Side-chain swaps in an antibody Fv against a mycobacterial TetR-family protein

The binder covered a mostly helical surface on a TetR-family regulatory protein from Mycobacterium. This surface was rich in arginine, with acidic and nonpolar side chains interspersed, and it extended across a short loop into a neighbouring helix. All structures and outcomes described here were predicted by computation, and none came from an experiment.

Target sequence: MCLRVNDGPLVRDALEDRQALRRDRLIAAGVQLLGDERGPAVTVRAVCRKAGLTERYFYESFADRDEFVRAVYDDVCTRAMSTLMSATTPGRPSSGSSR

Starting Fv: VH: QVQLVQSGAEVKKPGSSVKVSCKASGGTFSTRLISWVRQAPGQGLEWMGWIHLFSGRTNYAQKFQGRVIITADESSNTAYMELNSLKSEDTAVYYCAKEVFLEDDPDSDDITLALDIWGQGTMVTVSS VL: DIVLTQTPLSLPVSLGDQASISCRSSQSLVDSDGNNLLHWYLQKPGQSPKLLIYKASNRFSGVPDRFSGSGSGTDFTLKISRVEAEDLGVYFCSQDLSISNVTFGAGTKLELK

Predicted starting complex, target first:
Amino acid sequence: MCLRVNDGPLVRDALEDRQALRRDRLIAAGVQLLGDERGPAVTVRAVCRKAGLTERYFYESFADRDEFVRAVYDDVCTRAMSTLMSATTPGRPSSGSSR
Amino acid sequence: QVQLVQSGAEVKKPGSSVKVSCKASGGTFSTRLISWVRQAPGQGLEWMGWIHLFSGRTNYAQKFQGRVIITADESSNTAYMELNSLKSEDTAVYYCAKEVFLEDDPDSDDITLALDIWGQGTMVTVSS
Amino acid sequence: DIVLTQTPLSLPVSLGDQASISCRSSQSLVDSDGNNLLHWYLQKPGQSPKLLIYKASNRFSGVPDRFSGSGSGTDFTLKISRVEAEDLGVYFCSQDLSISNVTFGAGTKLELK
């Protein structure tokens, strides 16, 4: 039956949406910088330049660099677990729970 | 350097659905938004929604809420726009377009839905 | 929705003329940082739109300096100091004051007399 649909149905006002999106962009930038062994160190300035955000928006979401780096590693771990689960169950149909 | 390449033209019957792809290449854009904008023949531009490729977060124009689904495959840098319950007035060119990269304006960097790179467009024709 | 009203809808010119296109917003487009979130595009026949001006007055990279944007709040103007053949097409303004409610003006067609 009904399998969970991940449609991201959260309705948010414009301000909350913009703040959440800025956080997502900072995380994405951090992941990219960590993945580039020859890139700049993961600093607040480097992350903000990569994300296209001024530095004040960094502190809107994160108290300091260390909190940010922890959030980036958490995201990387989450993505790695999702990829591993997908790769080890090829062709598995989604199980629906009717009713 | 950055390019957005869209899937080919489609002819659809009323009541059906269409899914258009938009593959991004030639740069770093996972931190940026991809918007979908359509243009009926001889008409203006109409924003449909955006997606953030990295997170999958979306937002839709009120007019299309409930009929449009925008998705992403971040690993392939590809966005998709699906429009359901097609009608003849949905005949249009559908564009994907990227949020501007503001290397020229670092002092005011924020999310800005000025669209600097556009796909070539995908003609969707809805006719019986 | 924020309505953007462009005037004129059609602007006949001779090459070398100055051209001026207006975009008026139904509400202020100033964000909390003082930026005017209004952008200008040119769409030439058979082509995708191209960004000209972002945040009211900032010329996008590669755009000739004969293009300039001005205005604030609700009233915005795009000027072309000397129209060239490659400038012909339809000009659109857009706004993103709310990232969930992006809108475009109806367009201004710049065409030869």

Residues are numbered sequentially along each chain, without an antibody numbering scheme. Binder residues carry the prefix VH or VL, and all others belong to the target. Each candidate was made from, and compared with, the baseline, meaning the best design up to that point.

In the starting model, VH Trp50, VH Ile111 and VL Ile99 gathered around Leu21, while VH Phe54 lay against Ala28 and Val31. Salt bridges joined VH Glu99 to Arg25, VH Asp110 to Arg22, VH Arg57 to Asp24 and VL Asp33 to Arg56.

The first candidate combined VH p.His52Gln and VH p.Asn59Tyr in CDR-H2 and was expected to make little difference. The histidine had rested against Arg25, whereas the more flexible glutamine only grazed Leu21, Asp24 and Arg25. The tyrosine brushed Asp17, where the asparagine had made no lasting contact. New hydrogen bonds from VH Arg32 to the Ala51 backbone and from the VL Leu97 backbone to Arg18 may have offset the looser packing. The starting design remained the baseline.

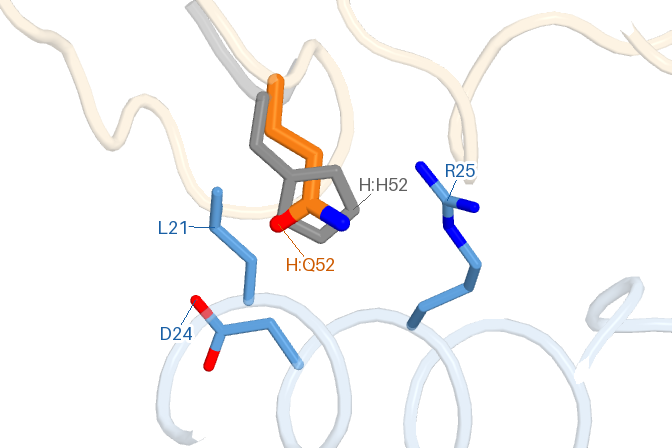
VH p.His52Gln beside Leu21, Asp24 and Arg25, with the old side chain in gray, the new one in orange and target residues in blue. Throughout, dashed lines are the polar contacts of just the one model drawn; the description keeps to bonds found in a majority of the models.

Pairing VH p.Phe54Met in CDR-H2 with VH p.Ile111Val in CDR-H3 also left the prediction essentially unchanged. Methionine kept the phenylalanine's contact with Ala28 but exchanged Val31 for Gln32. Valine, like isoleucine, packed against Leu21, Arg22 and Arg25 and hydrogen-bonded to Arg18 through its backbone. Both swaps preserved nonpolar character, which probably explained the tolerance, and neither was kept.

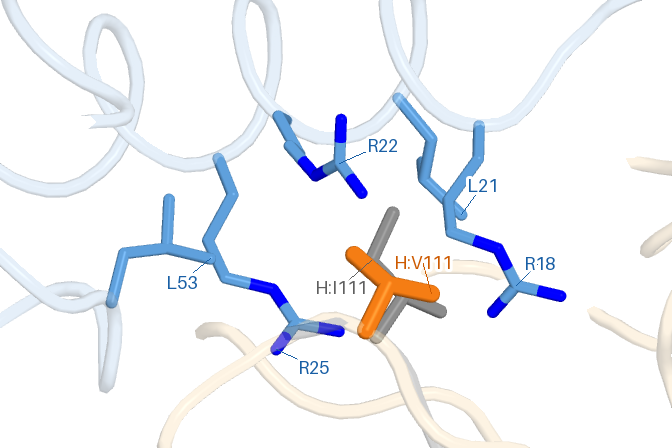
VH p.Ile111Val among Arg18, Leu21, Arg22, Arg25 and Leu53.

VH p.Leu33Phe, in CDR-H1, was expected to hurt severely. The leucine had been only in marginal contact with Leu21, and with phenylalanine the complex could not be modelled reliably. A rigid aromatic ring may have been too bulky for the space beside Leu21, so the swap was dropped.

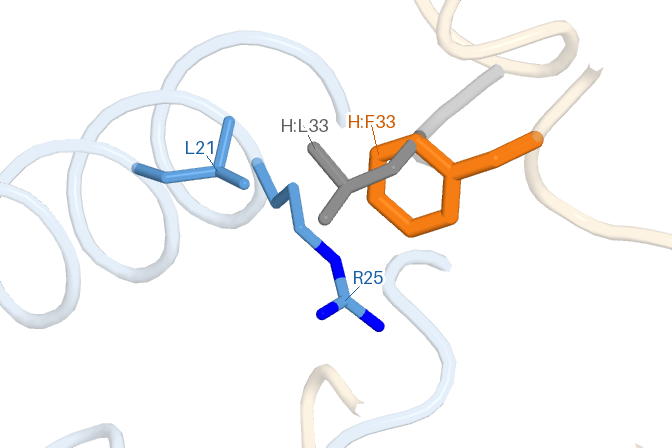
VH p.Leu33Phe near Leu21 and Arg25.

The CDR-H3 swap VH p.Glu99Tyr was likewise expected to do great harm. Glutamate had formed a salt bridge with Arg25, and the tyrosine variant found no dependable binding position. Removing the arginine's counter-charge, adding a large ring, or both could have been responsible. The glutamate stayed.

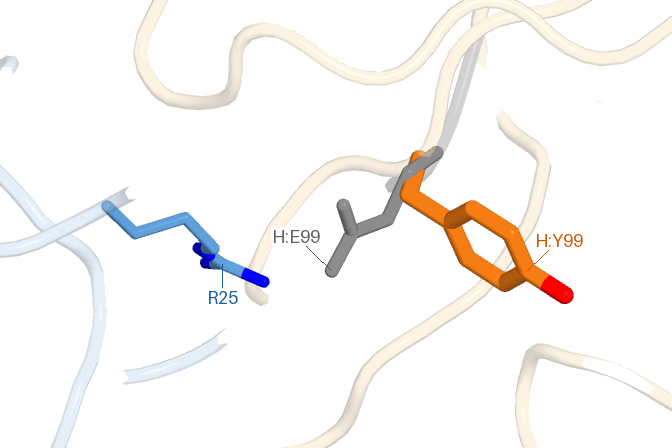
VH p.Glu99Tyr near Arg25, with the variant laid onto the earlier design's pose.

With VH p.Ile111Leu, the candidate was expected to fare worse than the baseline. Leucine retained the backbone hydrogen bond and the contacts with Leu21, Arg22 and Arg25, and even added packing against Arg18, but VH Asp109 came away from Gly52. Isoleucine and valine both branch at the beta carbon, whereas leucine branches farther out, and that difference may have disturbed the loop. The swap was discarded.

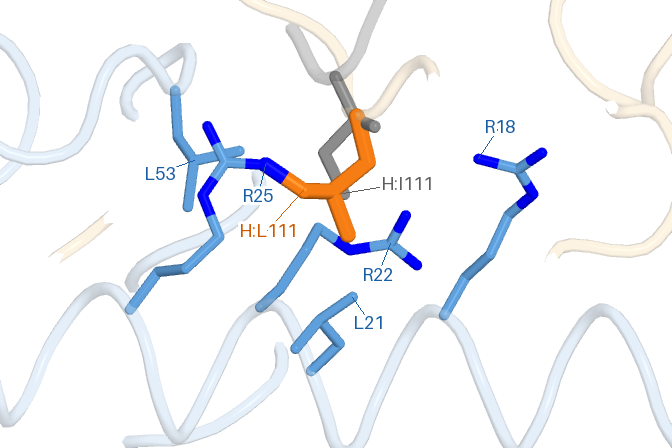
VH p.Ile111Leu among Arg18, Leu21, Arg22, Arg25 and Leu53.

The next candidate joined VH p.Phe54Tyr to VL p.Ile99Leu in CDR-L3, a combination expected to help. Tyrosine kept the packing against Ala28 and Val31 and extended it to Ile27, Asp75 and Arg79. It also hydrogen-bonded to Asp75 and made a backbone hydrogen bond with Arg79. VL Leu99 packed only against Arg18, whereas isoleucine had also reached Asp17 and Leu21. Elsewhere, VH Arg57 settled against Ala20 and Leu21 and VH Arg32 bonded to the Ala51 backbone, while VH Asp109 left Gly52 and Leu53 and VH Asp110 lost its hydrogen bond to Tyr57. A hydroxyl-bearing ring plausibly suited this partly nonpolar, partly charged patch, but the two swaps were not tested separately. Both entered the new baseline.

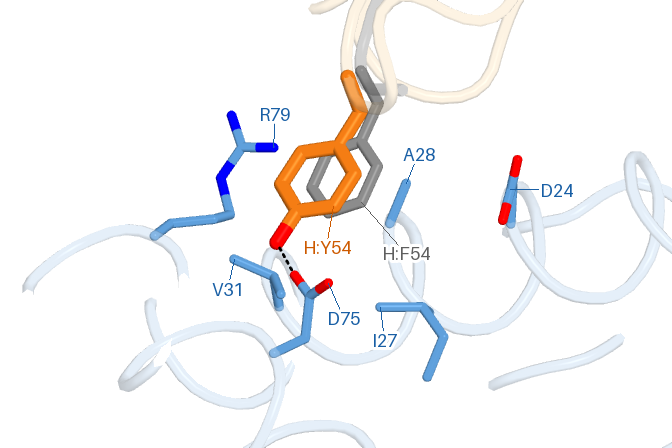
VH p.Phe54Tyr with Asp24, Ile27, Ala28, Val31, Asp75 and Arg79.

Together, the CDR-H3 swaps VH p.Asp104His and VH p.Ile111Thr were expected to hurt. Histidine gave up the aspartate's salt bridge to Arg49. Threonine kept the backbone hydrogen bond to Arg18 and the packing against Arg22 but lost Leu21 and Arg25. The binder shifted on the target, and backbone hydrogen bonds from VH Asp109 to Thr54 and from VH Asp110 to Gly52 disappeared. Threonine is beta-branched but polar, so it may have suited the surface around Leu21 poorly, although either swap could have contributed. Neither was retained.

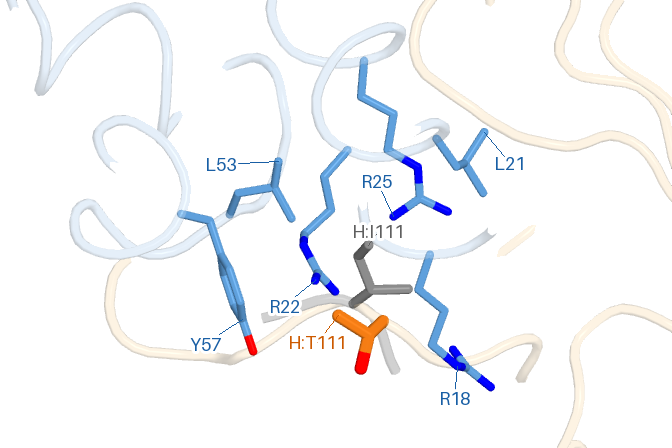
VH p.Ile111Thr with Arg18, Leu21, Arg22, Arg25, Leu53 and Tyr57.

For VH p.Asp104Phe with the CDR-L3 swap VL p.Asp96Leu, no appreciable change was expected. Phenylalanine made no persistent contact in place of the Arg49 salt bridge, and the leucine merely skimmed Arg18, to which the aspartate's backbone had been hydrogen-bonded. Meanwhile, VH Asp110 regained its hydrogen bond to Tyr57 and VL Leu99 reached Asp17. The Arg49 bridge thus appeared dispensable, which pointed toward the threonine as the likelier problem in the preceding candidate. The baseline stood.

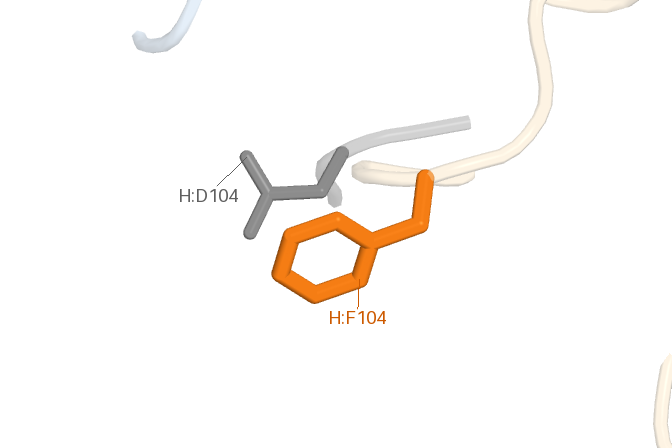
VH p.Asp104Phe, with the old binder laid onto the new pose and no target residue close enough to be drawn.

On its own, VH p.Leu33Thr was expected to help. Leucine packed against Leu21 in this baseline, and the smaller threonine did so too. Nearby, VL Leu99 gained contact with Leu21, and the VL Leu97 backbone bonded to Arg18. The Arg49 salt bridge, the VH Arg57 contact with Leu21 and the VH Asp110 bond to Gly52 were lost. Given the result with phenylalanine, a compact residue here may have let the surrounding loops close around Leu21 more comfortably. This candidate became the baseline.

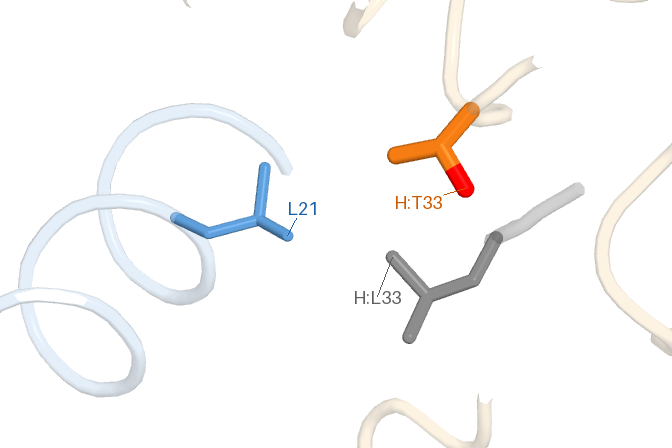
VH p.Leu33Thr beside Leu21.

Combining VH p.Arg32Tyr in CDR-H1 with VH p.Asp109Asn in CDR-H3 was expected neither to help nor to hurt. The arginine had only brushed Lys50, and tyrosine made no stable contact. Asparagine reproduced the aspartate's packing and backbone-to-backbone hydrogen bond with Thr54. The VL Leu97 bond to Arg18 lapsed without evident cost, and the pair was not adopted.

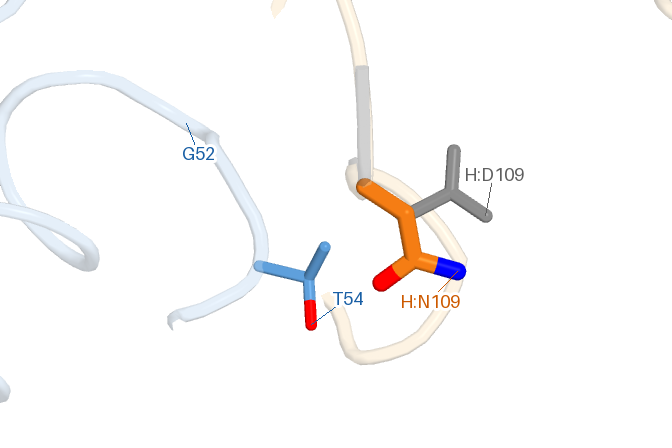
VH p.Asp109Asn near Gly52 and Thr54.

Tested alone, VH p.Asp109Asn was again expected to be neutral. The Thr54 contacts persisted, and VH Asp110 recovered its backbone bond to Gly52. A hydrogen bond between main chains needs no side-chain charge, which probably explained why the amide served equally well. The baseline kept its aspartate.

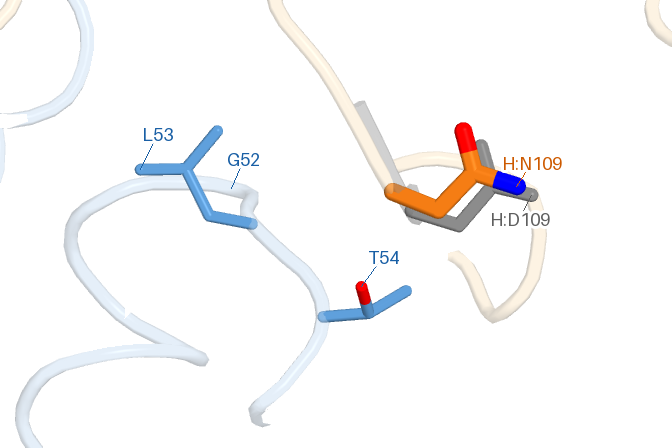
VH p.Asp109Asn near Gly52, Leu53 and Thr54.

A candidate carrying VH p.Ser108Arg in CDR-H3 and VL p.Leu99Pro was expected to hurt binding badly. Serine had hydrogen-bonded to the Gly52 backbone, whereas arginine only packed there and brought its positive charge close to Arg49. Proline touched Asp17 and Arg18 but lacked the leucine's contact with Leu21. New contacts from VL Ser98 to Ala14 and VL Ser100 to Asp17 appeared, while the VH Asp109 backbone bond to Thr54 broke. Charge repulsion and poorer coverage of Leu21 were both plausible causes, and the pair was rejected.

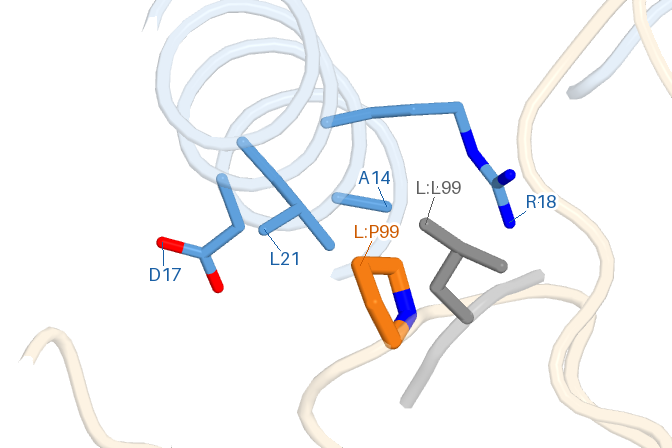
VL p.Leu99Pro with Ala14, Asp17, Arg18 and Leu21.

A large penalty was expected for the single swap VL p.Leu99Asn. Leucine had lain against Arg18 and Leu21, and with asparagine no credible arrangement of the complex emerged. A short polar amide was probably a poor partner for Leu21 and the aliphatic stem of Arg18, so leucine was retained.

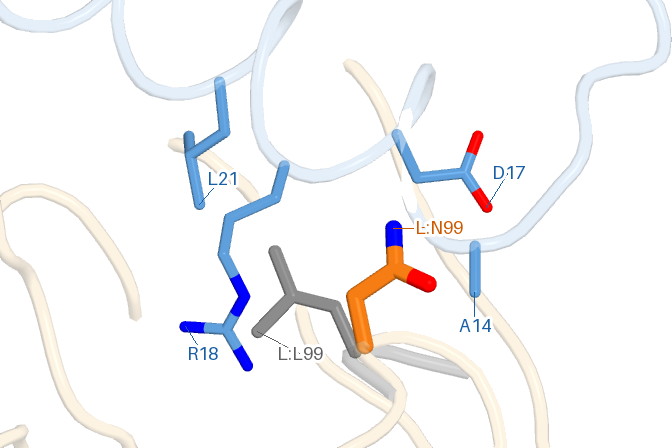
VL p.Leu99Asn near Ala14, Asp17, Arg18 and Leu21, with the variant laid onto the earlier design's pose.

The CDR-H3 swap VH p.Pro106Ser was expected to have little effect. Proline had no consistent contact with the target, and serine approached Thr54 only lightly. The position seemed peripheral, and the baseline was unchanged.

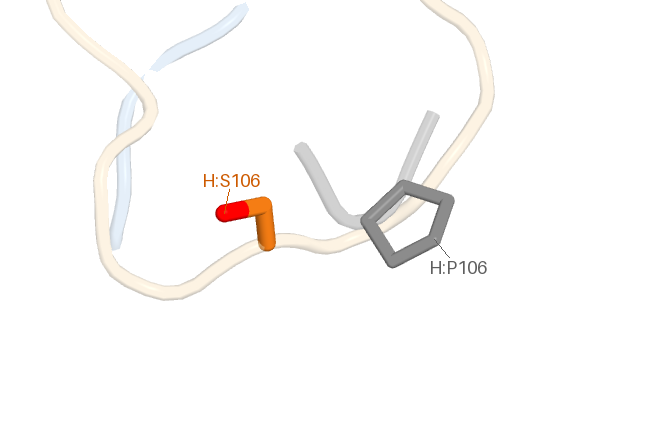
VH p.Pro106Ser, with the old binder laid onto the new pose and no target residue close enough to be drawn.

In CDR-L3, VL p.Leu97Asp was expected to hurt markedly. The leucine's backbone hydrogen bond to Arg18 gave way to a glancing contact. Arg18 also lost its salt bridge with VL Asp96 and paired with VH Asp110 instead. Adjacent carboxylates may have unsettled the loop, but the contacts did not fully explain so large an effect, since earlier candidates had tolerated losing that hydrogen bond or VL Asp96. The swap was not kept.

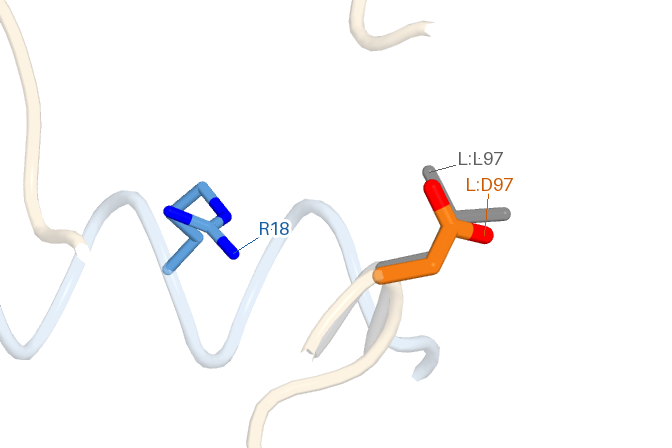
VL p.Leu97Asp beside Arg18.

The best design overall carried VH p.Leu33Thr, VH p.Phe54Tyr and VL p.Ile99Leu. It was predicted to bind better than the starting Fv, and its interface was modelled with moderate confidence.

Final Fv: VH: QVQLVQSGAEVKKPGSSVKVSCKASGGTFSTRTISWVRQAPGQGLEWMGWIHLYSGRTNYAQKFQGRVIITADESSNTAYMELNSLKSEDTAVYYCAKEVFLEDDPDSDDITLALDIWGQGTMVTVSS VL: DIVLTQTPLSLPVSLGDQASISCRSSQSLVDSDGNNLLHWYLQKPGQSPKLLIYKASNRFSGVPDRFSGSGSGTDFTLKISRVEAEDLGVYFCSQDLSLSNVTFGAGTKLELK

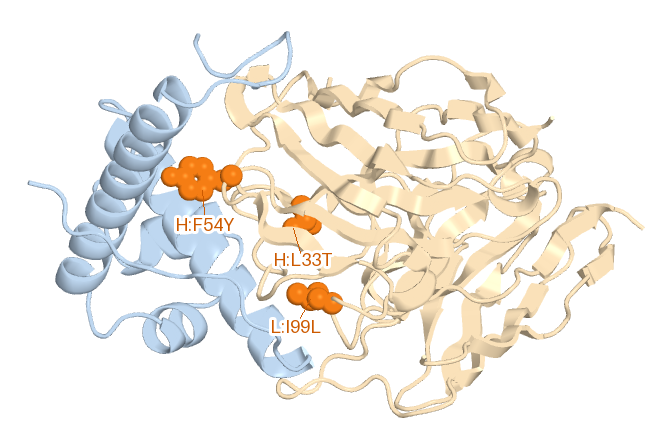
The whole final complex, with the target in pale blue, the binder in pale orange and side chains that differ from the start as orange spheres.

The predictions favored close, largely nonpolar packing around Leu21 and the neighbouring arginines. This came from VH Trp50, a beta-branched hydrophobic residue at VH 111, leucine or isoleucine at VL 99 and a compact threonine at VH 33. Tyrosine at VH 54, introduced alongside VL Leu99, spanned Ala28 and Val31 and hydrogen-bonded to Asp75 and Arg79. Glutamate at VH 99 was favored opposite Arg25, while the untested salt bridges from VH Asp110 to Arg22, VL Asp33 to Arg56 and VH Arg57 to Asp24 persisted in the final model. VH 109 held Thr54 through its backbone and accepted aspartate or asparagine, and VH 32, 104 and 106 appeared permissive.

The predictions disfavored phenylalanine at VH 33, tyrosine at VH 99, leucine at VH 111, asparagine at VL 99 and aspartate at VL 97, despite the basic surface nearby. Threonine at VH 111, arginine at VH 108 and proline at VL 99 also looked best avoided, although each was tested only together with another swap.